The target is a putative pterin-4-alpha-carbinolamine dehydratase. Its binding site combines an exposed strand with a neighbouring helix, and mixes hydrophobic and acidic side chains.

Target sequence: MNTLNNQPCEACRADAPEVSEQEKESLFPQIPEWIQVEEDGVEKLQRHFSFRNFEQALAFTNQVGQLAEREGHHPAILTEYGKVTVTWWTHKINGLHRNDFICAAKTDTLLDQ

The starting binder is a 70-residue miniprotein: HLPESILEIFKELSDDETEDFLKQLEERRAYIGGRISKIIFAIELEVDGETRYYLTTIYKDGAMEARRVN

Predicted structure:
């Protein structure tokens, strides 16, 4: 059972290790629509969301922003006509922390609303 | 040619399951390019009534690997 979306984000110290490759084996099946990308040496989680028009894309963008404020963890959000791209990573460690997977899973639950 | 890790996976799949795997692989391969040099993702298949996940990596040079994780 996927439990990531029910967990609060954790405090993240600047010296926290990135999630290990072995940890990813249990994490990625819980967010199968998300892709890890390596961009300029930084690992990030990214998903594209499609909508009918810009108004719906903007509404989703605001929902993601509200989630970020609630969790105290913030993504990049790119809003285009009919499309929102959400990218989670942890700036403090310049890579992926468990919080990024938690927030990716919570982002997916916004579609249920 | 497909890499050995993926060919080993296909030995356990039906033709339809293999086609599904390849479709998901091709959809994700499109992310490679520009500033994005490597991607990792889960491929999800329904096999014999069970959901299988394959953690898959694609590199900028076209190399790829996959491994079942459940």
């Amino acid at each position: 059972m996927n439990t990531l979306n029910n967990q609060p984000c954790e405090a993240c110290r600047a010296d926290a290790p990135e999630v290990s490759e072995q940890e990813k084996e249990s994490l990625f099946p819980q967010i199968p629509e998300w892709i890890q990308v390596e961009e300029d040496g930084v690992e990030k989680l990214q998903r594209h969301f499609s909508f009918r028009n810009f108004e719906q894309a903007l509404a989703f963008t605001n929902q993601v922003g509200q989630l970020a404020e609630r969790e105290g963890h913030h993504p990049a959000i790119l809003t285009e006509y009919g499309k929102v791209t959400v990218t989670w990573w942890t700036h403090k460690i310049n890579g992926l922390h468990r919080n990024d997977f938690i927030c990716a899973a919570k982002t997916d639950t916004l579609l249920d609303q | 040619h497909l890499p050995e890790s993926i060919l080993e996976i296909f030995k356990e799949l039906s033709d339809d399951e293999t086609e599904d795997f390849l479709k998901q692989l091709e959809e994700r391969r499109a992310y490679i390019g520009g500033r994005i040099s490597k991607i990792i993702f889960a491929i999800e298949l329904e096999v014999d009534g069970e959901t299988r996940y394959y953690l898959t990596t694609i590199y900028k040079d076209g190399a790829m690997e996959a491994r079942r994780v459940n």

Every structure and binding effect here, however plausible, is computed rather than measured. Each mutant is made from, and compared with, the best binder so far, called the template.

## R28W

In the binder's second helix, Arg28 touches target Ile35 and hydrogen-bonds to the backbone of target Pro32. What does tryptophan do here?

Prediction: Computed binding goes down. Trp28 keeps the packing but loses the hydrogen bond. Binder Tyr31 also leaves target Ile35 and His48, perhaps displaced by the bulky ring.

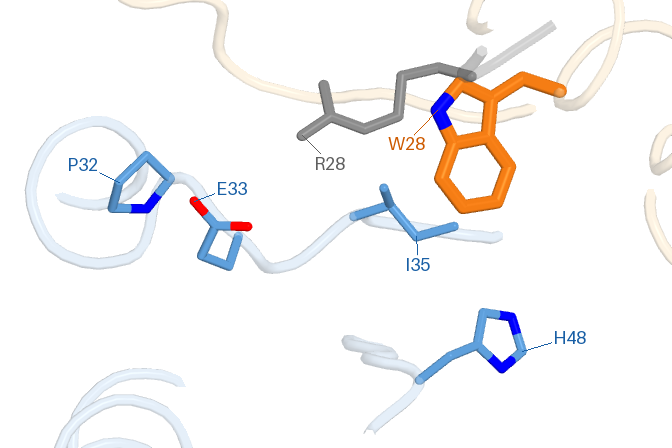
R28W beside target Pro32 and Ile35, with the old side chain gray, the new one orange and target residues blue. Throughout, dashed lines are the polar contacts of just the one model drawn; a bond that most other predictions lack is treated as absent in the text.

## A42M

Ala42, on the binder's first strand, rests against target Phe28. How does the longer methionine fare?

Prediction: It scores above the template and replaces it. Met42 reaches target Phe28, Pro29 and Pro32, probably burying hydrophobic surface that alanine leaves open.

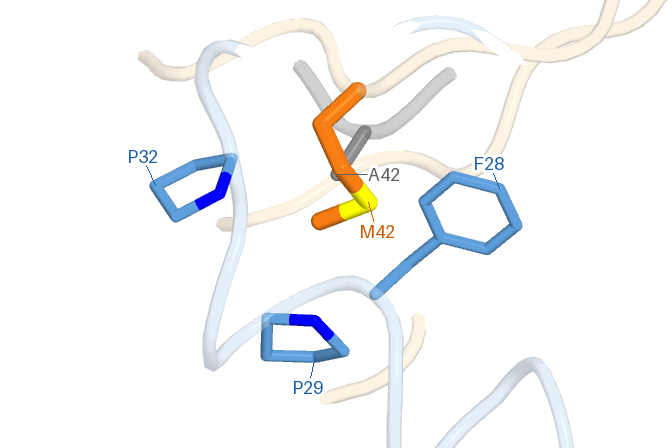
A42M with target Phe28, Pro29 and Pro32.

## Y31N

The binder's helical Tyr31 lies against target Ile35 and His48, hydrogen-bonding to the latter. What if it becomes asparagine?

Prediction: Predicted binding is essentially unchanged, and the template stays. Asn31 retains only target Ile35, suggesting that the histidine contact adds little.

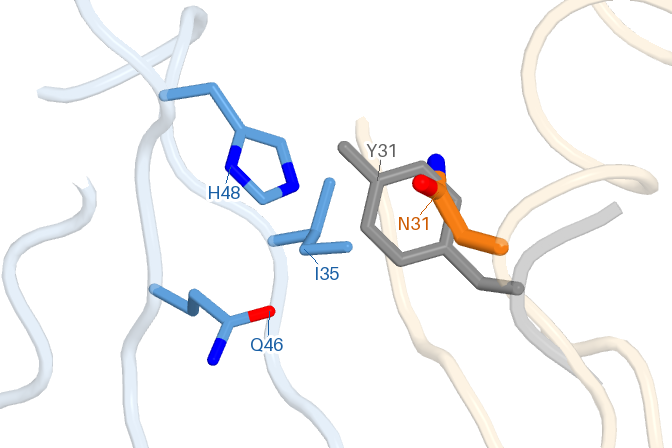
Y31N near target Ile35, Gln46 and His48.

## I36K

Ile36 begins the binder's first strand and touches target Val37. What happens with lysine?

Prediction: The mutation is expected to hurt. Lys36 keeps that contact and forms a salt bridge with target Glu39, but binder Arg35 loses its own bridge there and its backbone pairing with target Asp40. The two positive side chains may compete.

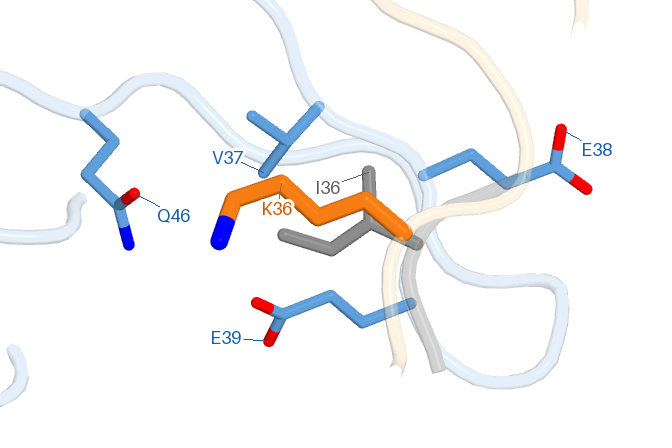
I36K beside target Val37 and Glu39.

## I40W

Binder Ile40 pairs its backbone with target Gln36 and leans on that residue and Phe28. How does tryptophan compare?

Prediction: Computed binding drops sharply. Trp40 additionally reaches target Glu21 and Lys24, but binder Met42 loses target Pro32 and binder Leu55 loses target Phe28. The large ring probably disrupts its neighbours' packing.

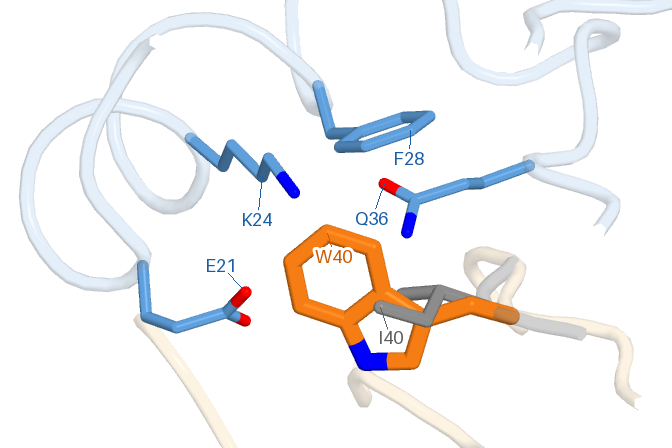
I40W among target Glu21, Lys24, Phe28 and Gln36.

## F41Y+L55K

On adjacent binder strands, Phe41 touches target Ile35, and Leu55 touches target Glu25 and Phe28. What follows from adding a hydroxyl and a charge?

Prediction: This mutant scores far below the template. Tyr41 keeps its contact, while Lys55 trades packing for salt bridges to target Glu21 and Glu25. Exposed bridges may not repay the lost hydrophobic contact, though the hydroxyl could also be responsible.

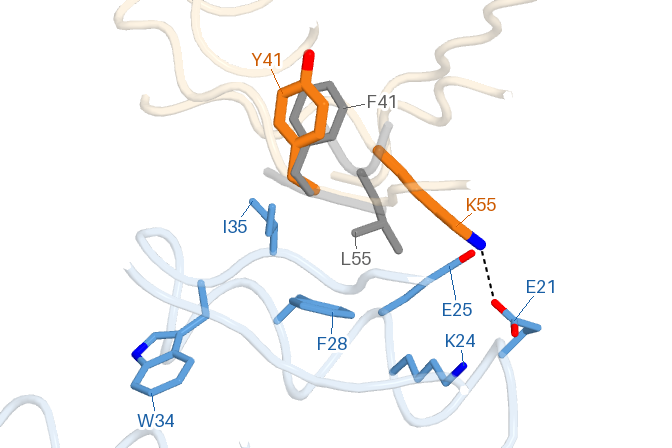
F41Y+L55K with target Glu21, Glu25, Phe28 and Ile35.

## V69I

Val69, in the binder's tail, meets target Glu25. Does one more carbon matter?

Prediction: Computed binding goes up, and V69I joins the template. Ile69 also reaches target Pro29, likely extending the hydrophobic cover over the helix.

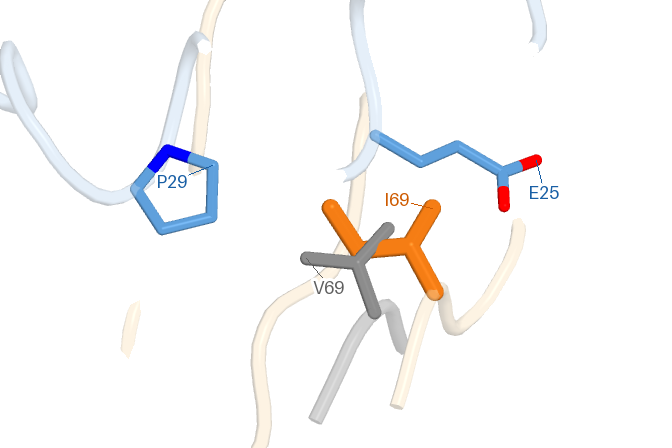
V69I beside target Glu25 and Pro29.

## F41L+M42F

Binder Phe41 sits on target Ile35, and binder Met42 on target Phe28, Pro29 and Pro32. What if the aromatic ring moves one position along?

Prediction: The pair is predicted to diminish binding. Phe42 keeps methionine's partners, but Leu41 only grazes target Ile35, and binder Ile69 loses target Pro29. Either mutation could be loosening the fit.

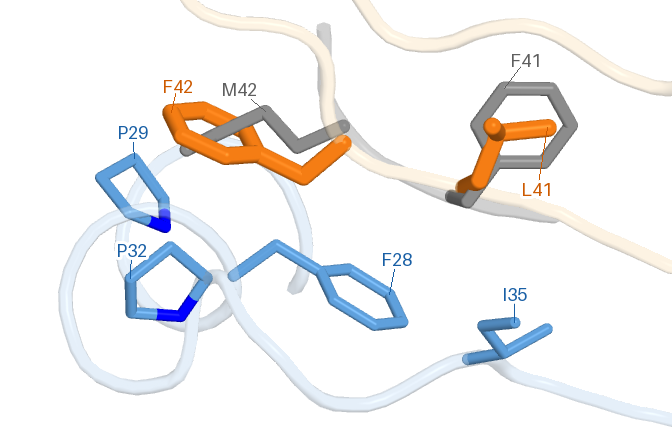
F41L+M42F with target Phe28, Pro29, Pro32 and Ile35.

## I39H

Ile39, on the binder's first strand, nestles against target Ile35 and Val37. How does histidine do?

Prediction: Predicted binding is greatly reduced, and the binder cannot be placed reliably on the target. A polar ring presumably suits this greasy spot poorly.

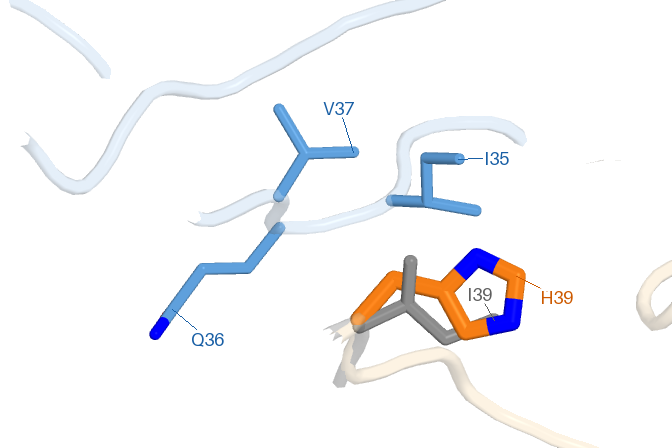
I39H with target Ile35, Gln36 and Val37.

## R35Q+I36S

Arg35, in a binder loop, forms salt bridges with target Glu39 and Asp40, while binder Ile36 touches target Val37. What do two neutral, polar replacements do?

Prediction: Computed binding falls steeply. Gln35 merely brushes target Glu38. Ser36 hydrogen-bonds to that residue's backbone, but binder Ser37 and Lys38 lose their backbone pairing with it. Losing charge, packing or both may fray the strand.

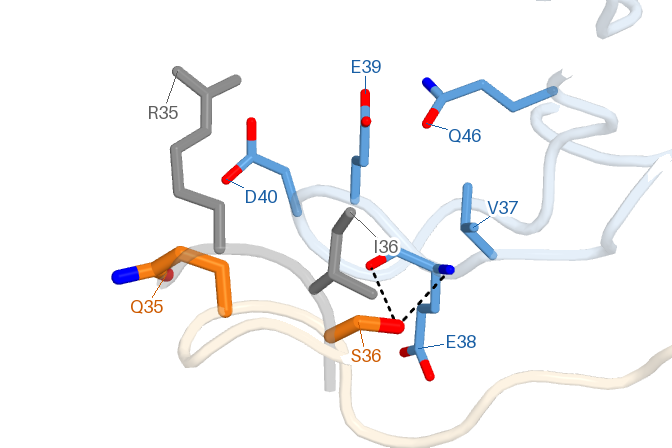
R35Q+I36S along target Val37, Glu38, Glu39 and Asp40.

## R28P+I39W

Binder Arg28 and Ile39 both touch target Ile35, and Ile39 also meets target Val37. What about proline and tryptophan?

Prediction: Together they are expected to hurt badly, and no trustworthy bound structure emerges. Proline may distort the helix, or tryptophan may crowd the paired strands.

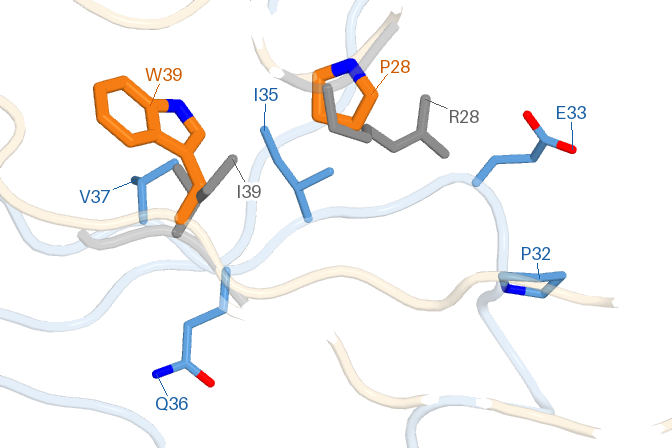
R28P+I39W with target Pro32, Ile35 and Val37.

## K38R+I39M

Binder Lys38 pairs with the backbone of target Glu38 and forms a salt bridge with target Glu43. Binder Ile39 spans target Ile35 and Val37. How do two conservative swaps fare?

Prediction: The mutant scores below the template. Arg38 adds a salt bridge to target Glu38, but Met39 loses target Val37, and binder Tyr31 loses target Ile35. The lost packing seems to outweigh the new bridge.

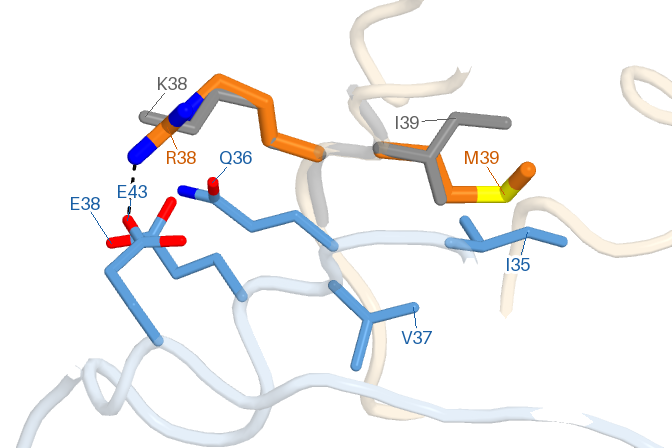
K38R+I39M near target Ile35, Val37, Glu38 and Glu43.

## I69P

Binder Ile69 covers target Glu25 and Pro29. What does proline do in the tail?

Prediction: Computed binding goes far down. Pro69 loses target Pro29, and binder Glu44 ends up near target Glu33. Shorter reach and repulsion between like charges may both contribute.

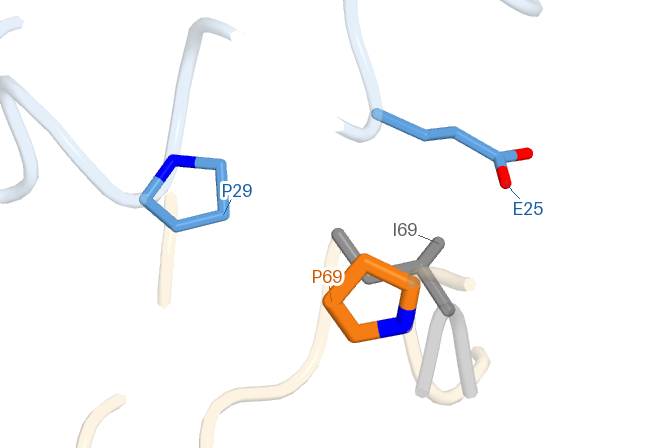
I69P beside target Glu25 and Pro29.

## I40L+E44L

On the binder's first strand, Ile40 currently touches target Gln36, while Glu44 has no consistent partner. What if both become leucine?

Prediction: Predicted binding is improved, and both mutations enter the template. Leu40 keeps the backbone pairing and picks up target Phe28, while Leu44 meets target Pro32. Added packing and the removal of a negative charge near an acidic surface could each help, so neither mutation gets sole credit.

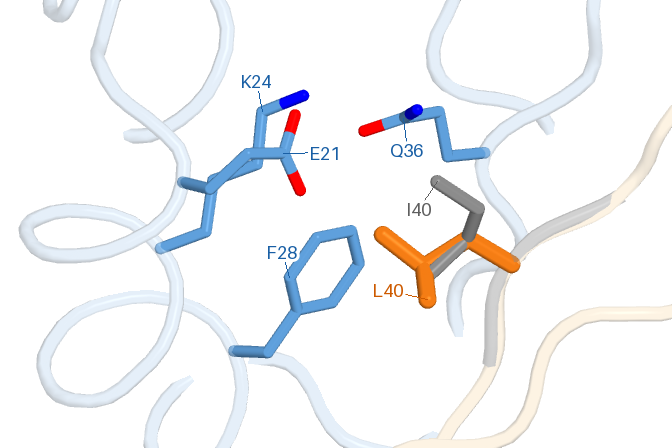
I40L with target Phe28 and Gln36.

## R67A

Arg67, on the binder's third strand, forms a salt bridge with target Glu25. What does trimming it to alanine do?

Prediction: The mutant scores about level with the template, which keeps arginine. Ala67 makes no lasting contact, so the bridge is probably worth little.

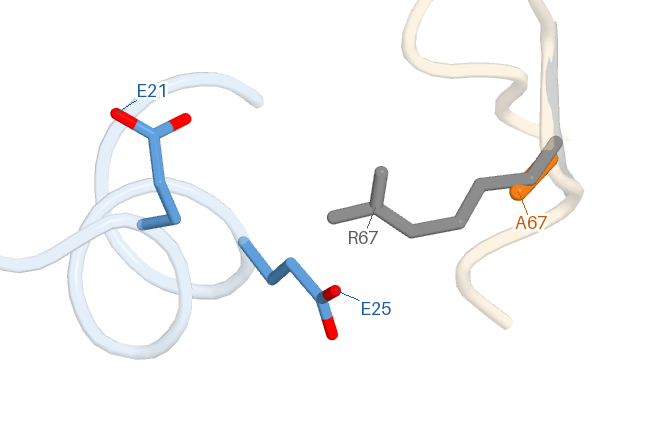
R67A near target Glu21 and Glu25.

## F41I

Binder Phe41 lies on target Ile35. How does a branched hydrophobic side chain compare?

Prediction: It is predicted to diminish binding greatly. Ile41 still touches the same partner, so the contacts do not explain the drop. The ring's shape may matter.

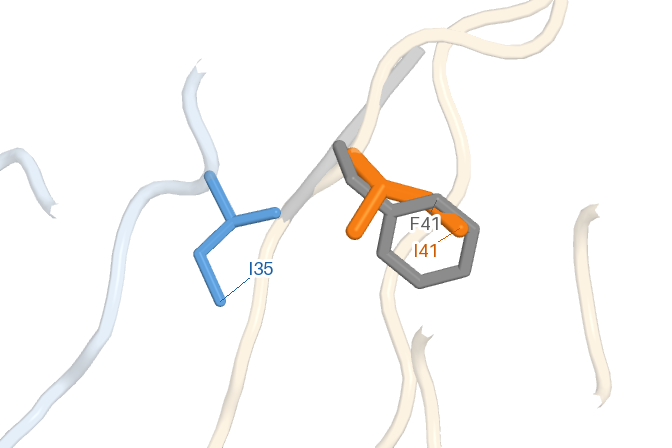
F41I beside target Ile35.

## M42F

Binder Met42 spans target Phe28, Pro29 and Pro32. What does phenylalanine do on its own?

Prediction: It scores far below the template. Phe42 misses target Pro32, while binder Leu55 and Ile69 lose target Phe28 and Pro29, respectively. A rigid ring probably fits among these neighbours less well than flexible methionine.

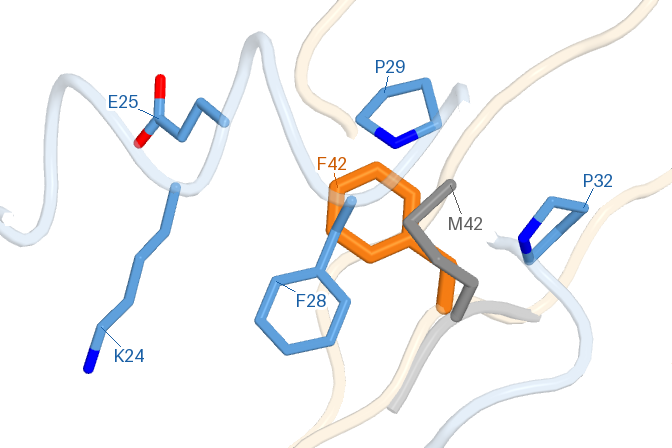
M42F with target Phe28, Pro29 and Pro32.

## What this target wants

The best design carries I40L+A42M+E44L+V69I, and its predicted binding is far better than that of the starting design.

Its sequence: HLPESILEIFKELSDDETEDFLKQLEERRAYIGGRISKILFMILLEVDGETRYYLTTIYKDGAMEARRIN

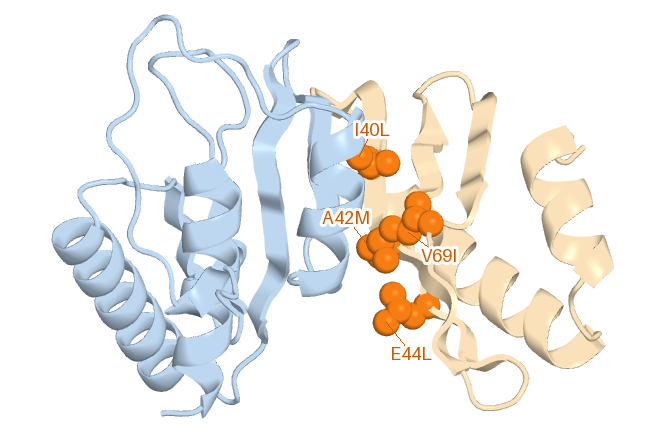
The final complex, with the target pale blue, the binder pale orange and the mutated side chains as orange spheres.

The predictions favor a binder strand whose residues 37, 38 and 40 pair with the backbone of target Glu38 and Gln36. Around it, they favor keeping binder Arg35 beside target Glu39 and Asp40, and binder Ile36, Ile39 and Phe41 over the hydrophobic pair of target Ile35 and Val37.

The computed gains lie on the patch formed by target Phe28, Pro29 and Pro32. It appears to prefer medium-sized, nonaromatic hydrophobic side chains from the binder: methionine at 42, isoleucine at 69 and, tested only together, leucines at 40 and 44.

The predictions disfavor aromatic bulk at binder positions 28, 40 and 42, replacements for Ile39 or Phe41, proline at 69, and salt bridges gained at the cost of packing or backbone pairing. Binder positions 31 and 67 look more forgiving, though each is tested only once.